# A minibinder against a DUF7344 domain-containing protein

The target was a DUF7344 domain-containing protein from Haloferacales, or possibly one domain of it: MTFETDETDGDDAETELSPPVQLDGGELSLDAIFHILSNRRRRFVLYFLSDVRGPVGREELARRVATWEAGVDIDEATSEQVTRTTVSLDHAHLPRLEDDGVVTYDREADVVEPTDSLSKLEPYLELARPTDFD

The starting design was a helical minibinder of 66 residues: SNEEFIRIELNYDGNADDDEKLARRIIEVLRRLYPDSFPAVLRSGADFFKENGYPSLARAFEKEIQ

Predicted starting complex, target first:
């Protein structure tokens, strides 16, 4: 393919130079990164998983995220706040993160664990964290 | 209401100021990771957020393009 190009050809070539969003290869695409980072609750999930770096119970994860969203100390989130966060994790965020390969979710053990793909998100998470916590 | 509960649980968005701060942080990482392809990656992000219903993030990315 000739690439000497003008803006028209350059657009196509630049798309191929970007991370292989279209090709996947099992790696975390830029589109997936953008989608994951767009939701604050999902970022809180990832902050906690990054801090622990190991398996966590889904209930503990939901309690921590609810606590952070409410801006209160541990164990001070209400049961209603924790329940809302739990429903959101079960129906939206954990399935999405699992589909993107960022976590594994063992539903029988009720345990969530980060995969190695979390490392691709950590530069973004480290810079975003101050915005989410104040 | 159930519909409000589901909306909050599935997609809790921030305000425009929070989105602009988030966008700047993401862009800062993109500039470091993709210095040679930064214009293309920046455009890819702007297009993604526009097409997927994140207008505040899309606008912030578009500002950086200009």
């Amino acid at each position: 393919m000739t690439f000497e190009t003008d803006e028209t050809d350059g657009d196509d070539a630049e798309t191929e130079l970007s991370p292989p969003v279209q090709l996947d290869g099992g790696e975390l695409s830029l589109d997936a990164i953008f989608h994951i980072l767009s939701n604050r609750r999902r970022r809180f999930v990832l902050y906690f998983l990054s801090d622990v770096r190991g398996p966590v119970g889904r209930e503990e994860l939901a309690r921590r995220v609810a606590t952070w969203e409410a801006g209160v100390d541990i164990d001070e989130a209400t049961s209603e706040q924790v329940t809302r966060t739990t429903v959101s994790l079960d129906h939206a965020h954990l399935p999405r993160l699992e589909d993107d390969g960022v976590v594994t979710y063992d539903r029988e053990a009720d345990v969530v664990e980060p995969t190695d793909s979390l490392s691709k998100l950590e530069p973004y998470l480290e810079l975003a964290r101050p915005t989410d916590f104040d | 209401s159930n519909e409000e509960f589901i909306r909050i649980e599935l997609n809790y968005d921030g305000n425009a100021d929070d989105d602009e701060k988030l966008a700047r942080r993401i862009i800062e990482v993109l500039r470091r990771l993709y210095p040679d392809s930064f214009p293309a990656v920046l455009r890819s992000g702007a297009d993604f957020f526009k097409e997927n219903g994140y207008p505040s993030l899309a606008r912030a990315f578009e500002k950086e393009i200009q």

The site was largely helical. The target offered hydrophobic surface at L30, F34, L37, P123, Y124 and L127, along with the acidic D31 and the basic R41, R43 and R84. Binder helix 2 lay against target Y124 and L127, helix 3 covered target F34, and E9 in helix 1 formed salt bridges with target R41 and R84.

All structures and binding outcomes described here were computed, not measured. Each design was made by replacing binder residues in the best design so far.

## 1. F to L at position 48

Binder F48, in helix 3, rested against target D31, F34 and H35. Replacing it with L was predicted to weaken binding, and the starting design was kept. The variant could not be placed reliably on the target, but this patch may need the flat face of a phenyl ring.

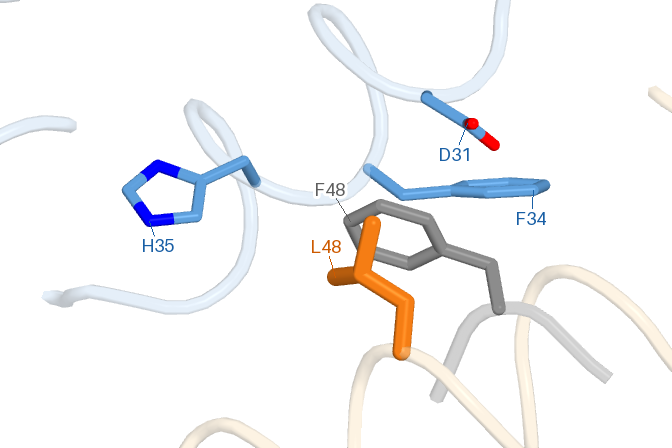
F to L at position 48, with the old side chain in gray, the new one in orange, and target D31, F34 and H35 in blue. In every panel, a dashed line is a polar contact in that particular model; a bond that most other predictions lack is treated as absent in the text.

## 2. R to S at position 25 and L to V at position 30

In helix 2, binder R25 touched target L127 and A128, and binder L30 touched target F34 and Y124. With both shortened, the design ranked far worse and gave no dependable pose. Lost packing was a likely cause, though neither replacement could be blamed alone.

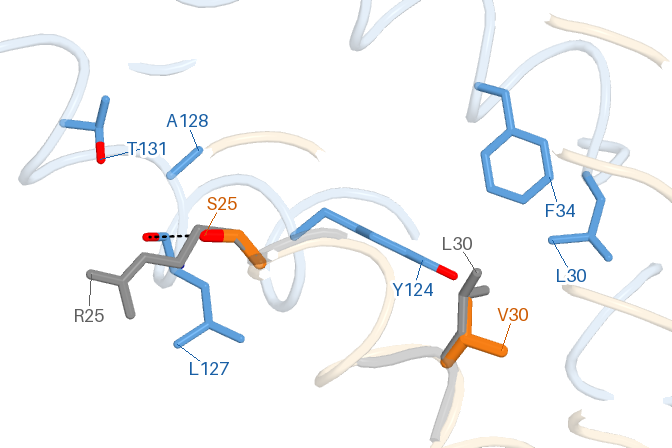
R to S at position 25 and L to V at position 30, with target F34, Y124, L127 and A128.

## 3. Y to D at position 12

Binder Y12 sat in the loop after helix 1, without lasting contact with the target. The design with D ranked better and became the best design so far. The binder shifted, but D12 found no stable partner in this model, so contacts did not explain the gain. A negative charge may have suited the arginine-rich site.

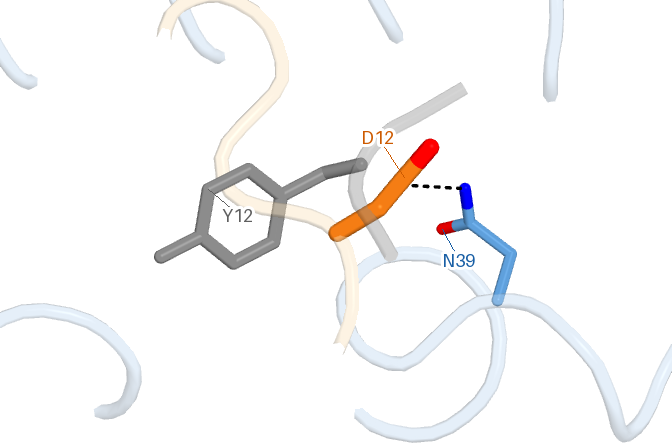
Y to D at position 12, with target N39.

## 4. F to W at position 49

Binder F49, in helix 3, lay against target F34. W was predicted to be harmful and was not kept. The larger ring reached target S38 as well as F34, and binder E9 gained a salt bridge with target R84. The pose also moved, suggesting that the extra bulk disturbed the wider fit.

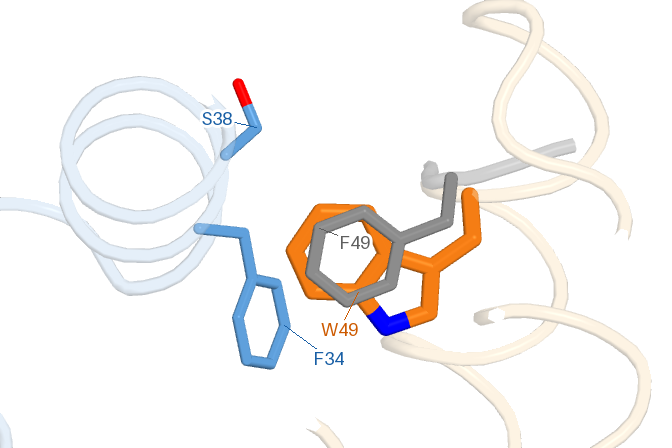
F to W at position 49, beside target F34 and S38.

## 5. N to G at position 11

The binder's loop residue N11 had no consistent partner on the target. With G, the modelled interface improved, and the replacement was carried forward with D12. G11 made no regular contact either, but the pose shifted. Glycine permits unusual backbone angles and may have let the loop settle more favorably.

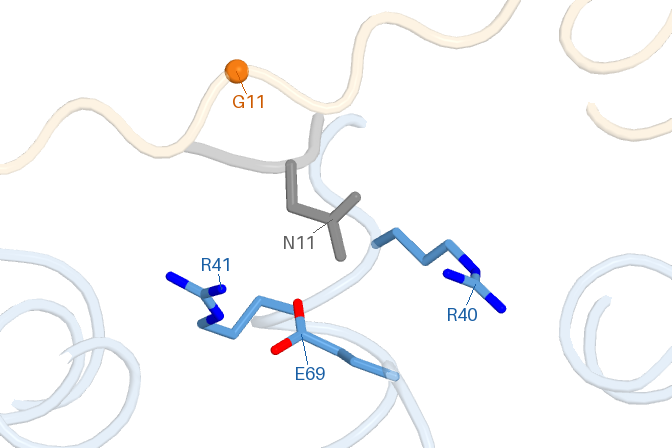
N to G at position 11, with target R40, R41 and E69.

## 6. I to K at position 8

Binder I8, in helix 1, did not persistently touch the target. The design with K ranked worse and was dropped. K8 also stayed unengaged, leaving no explanation in the contacts. Added positive charge may have been unwelcome at a site with so many arginines.

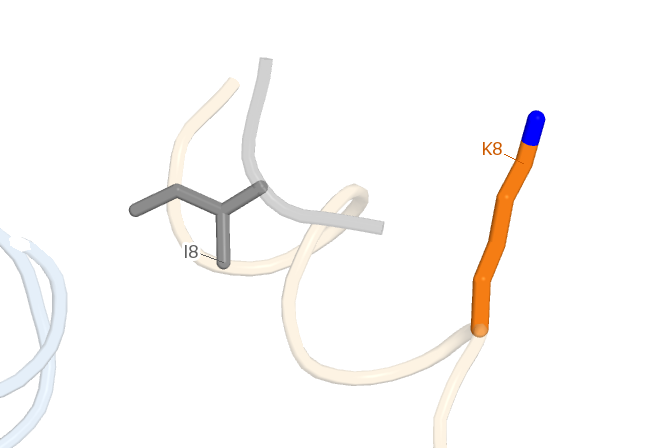
I to K at position 8, with the old binder laid onto the new pose and no target residue near enough to draw.

## 7. L to E at position 33

Binder L33, at the end of helix 2, leaned on target Y124. E was predicted to weaken binding greatly, so L stayed. The contact disappeared and the binder shifted, probably because a carboxylate was a poor substitute for hydrocarbon against the aromatic ring.

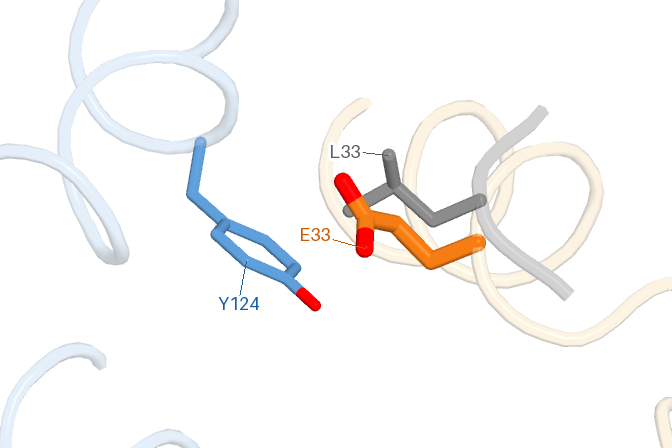
L to E at position 33, beside target Y124.

## 8. E to V at position 28 and S to R at position 44

Binder E28, in helix 2, touched target L127, while S44, in helix 3, only grazed target D31 and F34. Together the replacements were predicted to strengthen binding, and both joined the best design so far. V28 kept the contact with L127, and R44 formed a salt bridge with D31. Binder R25 also exchanged target A128 for T131. A nonpolar neighbor for L127 and a countercharge for D31 were both plausible benefits, but they were not separated.

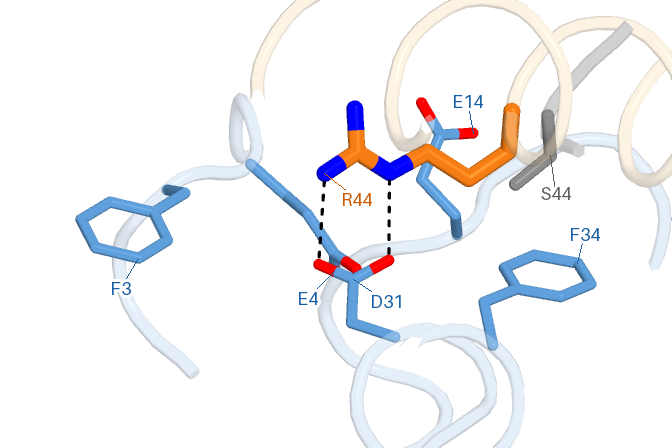
S to R at position 44, with target residues including D31 and F34.

## 9. L to A at position 30

Binder L30 spanned target F34 and Y124. When it was cut back to A, the modelled interface deteriorated sharply. A30 scarcely reached Y124, and new contacts of binder I6 with target A92 and binder I26 with target F34 did not compensate. The small side chain probably left a gap between the rings, as V may have done in design 2.

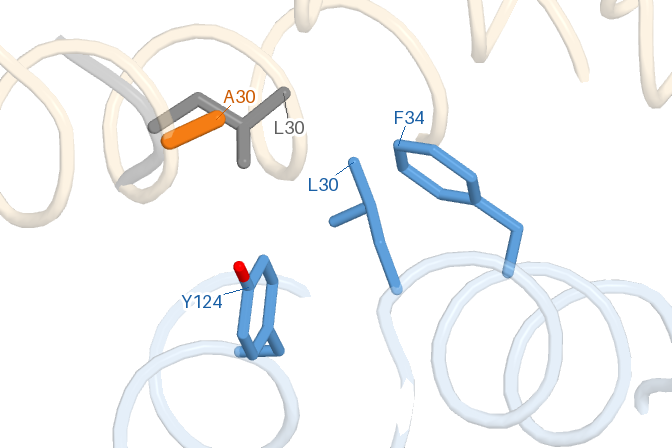
L to A at binder position 30, with target L30, F34 and Y124.

## 10. V to R at position 28 and R to A at position 44

Binder V28 lay against target L127, and binder R44 paired with target D31. The double replacement ranked far worse, and its placement was uncertain. A44 could not form the salt bridge, and R28 put charge at a position that had faced a leucine; either could have contributed.

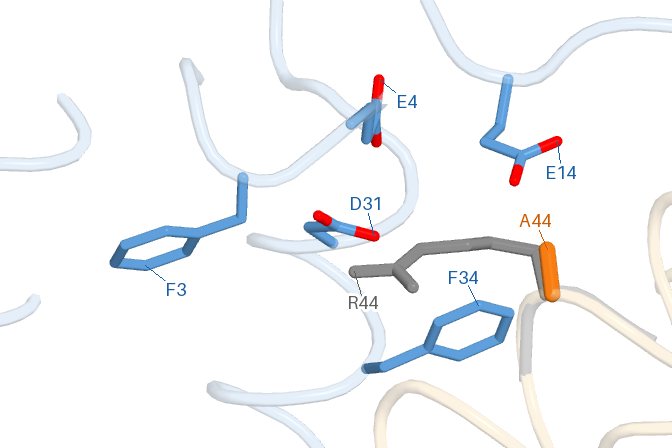
R to A at position 44, with the variant laid onto the earlier pose near target D31 and F34.

## 11. V to F at position 29

Binder V29, in helix 2, nestled among target P123, Y124 and L127. F was predicted to be very harmful. It touched the same residues, but binder L22, R25 and V28 lost their respective contacts with target R43, T131 and L127, while binder F49 gained target S38. The ring may have wedged helix 2 away from the surface.

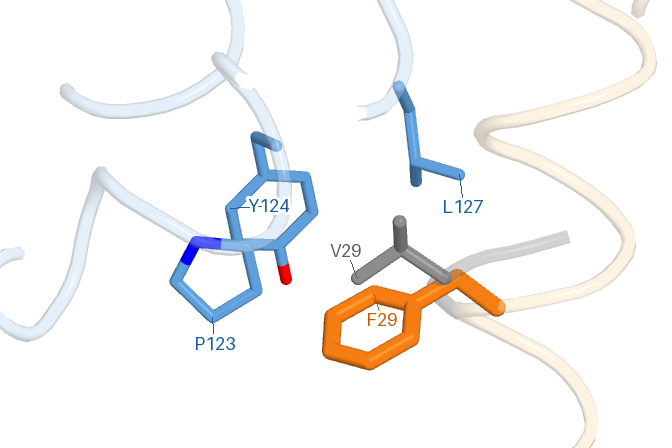
V to F at position 29, among target P123, Y124 and L127.

## 12. V to E at position 29

The same V29, bordered by target P123, Y124 and L127, was next replaced with E. This design ranked far worse than the best design so far. E29 kept Y124 and L127 but lost P123, and the pose shifted. Some contacts appeared elsewhere, including with target L37, but others vanished, including that of binder L30 with target F34. The niche apparently tolerated neither charge nor bulk, and V remained.

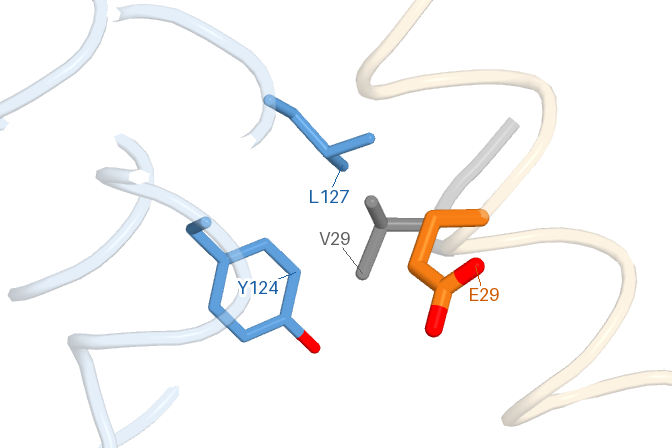
V to E at position 29, with the old binder laid onto the new pose beside target Y124 and L127.

## 13. R to E at position 25 and R to A at position 44

Binder R25 hydrogen-bonded to the backbone of target L127 and lay along L127 and T131, while binder R44 bridged to target D31. Replacing both was predicted to weaken binding severely. In a shifted pose, E25 touched only L127 and A44 merely brushed target F34. Loss of the hydrogen bond, the salt bridge or both probably mattered.

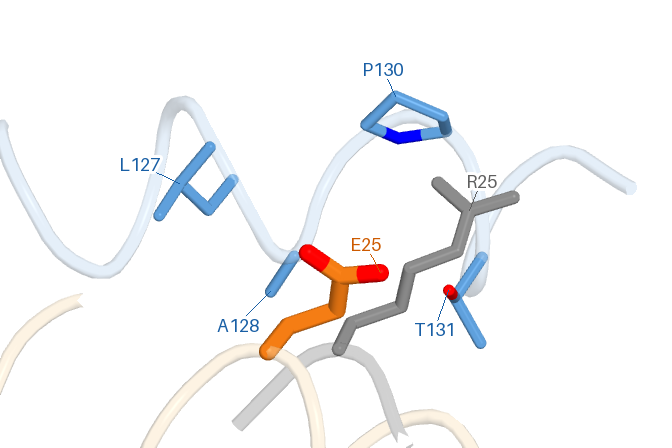
R to E at position 25, with target L127, A128, P130 and T131.

## 14. L to M at position 10 and A to L at position 40

Binder L10, in helix 1, touched target V87, whereas A40, in helix 3, had no regular target partner. The pair was predicted to be harmless but offered no clear gain and was not kept. The pose shifted, M10 lost V87, and L40 reached target L17. The changes may have offset each other, or both may have mattered little.

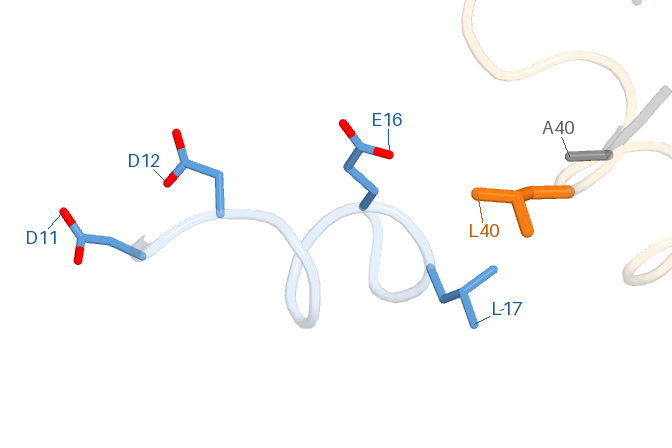
A to L at position 40, with target D11, D12, E16 and L17.

## 15. A to D at position 16 and F to L at position 49

Binder A16, early in helix 2, made no sustained contact, while binder F49 met target F34. The modelled interface deteriorated greatly. The binder adopted a different pose, with L49 against target L127 and D16 unengaged. Given design 4, F may have been the best-fitting size at position 49, although D16 could also have been responsible.

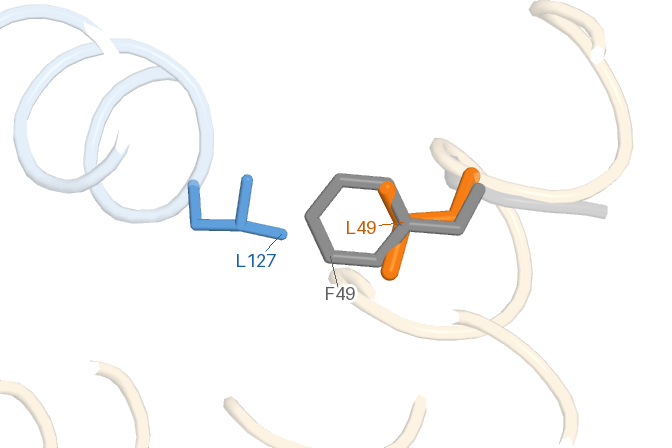
F to L at position 49, with the old binder laid onto the new pose beside target L127.

## 16. R to N at position 44 and F to W at position 48

Binder R44 paired with target D31, and binder F48 covered target D31, F34 and H35. The design ranked far worse and yielded no trustworthy pose. N lacked the charge for a salt bridge and W may have crowded the patch, but their effects could not be told apart.

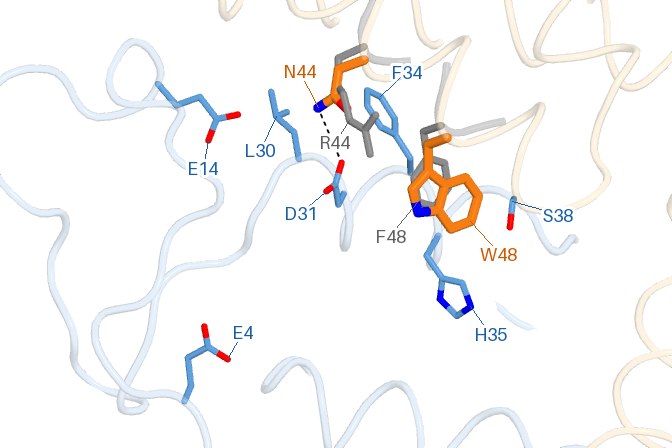
R to N at position 44 and F to W at position 48, with target residues including D31, F34 and H35.

## The resulting design

Design 8 was the best overall and ranked far better than the start. It carried N to G at position 11, Y to D at position 12, E to V at position 28 and S to R at position 44.

Its sequence was: SNEEFIRIELGDDGNADDDEKLARRIIVVLRRLYPDSFPAVLRRGADFFKENGYPSLARAFEKEIQ

Its interface was predicted with confidence. Binder D12, unengaged when first introduced, now formed a salt bridge with target R41 and hydrogen bonds with target N39 and H93, despite the nearby like charge of target E69. Binder E3 paired with target R42, and binder Y54 hydrogen-bonded to target S38.

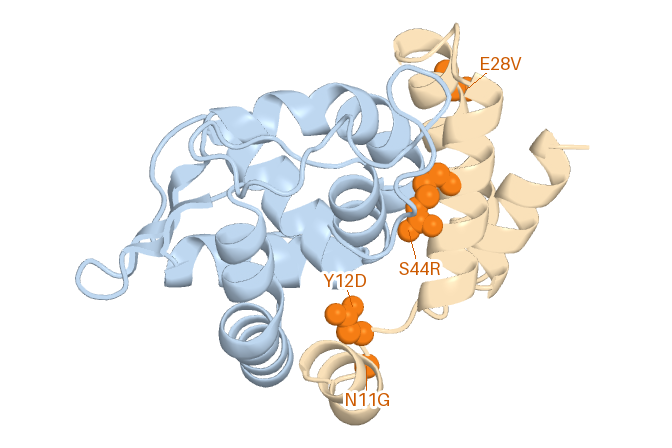
The final complex, with the target in pale blue, the binder in pale orange and the side chains that differ from the start as orange spheres.

## What the target asked of a binder

The predictions favored a closely fitted hydrophobic center over target F34, Y124 and L127. On the binder, this meant a compact V at position 29, full-length L at positions 30 and 33, and F at positions 48 and 49. Around that center they favored a flexible G at position 11 and an acidic D at position 12, near target R41. They also favored V at position 28 and R at positions 25 and 44, the latter opposite target D31, although these three were tested only in paired replacements.

The predictions argued against shrinking binder positions 30 and 48, enlarging positions 29 and 49, placing an acid at position 29 or 33, and placing K at position 8.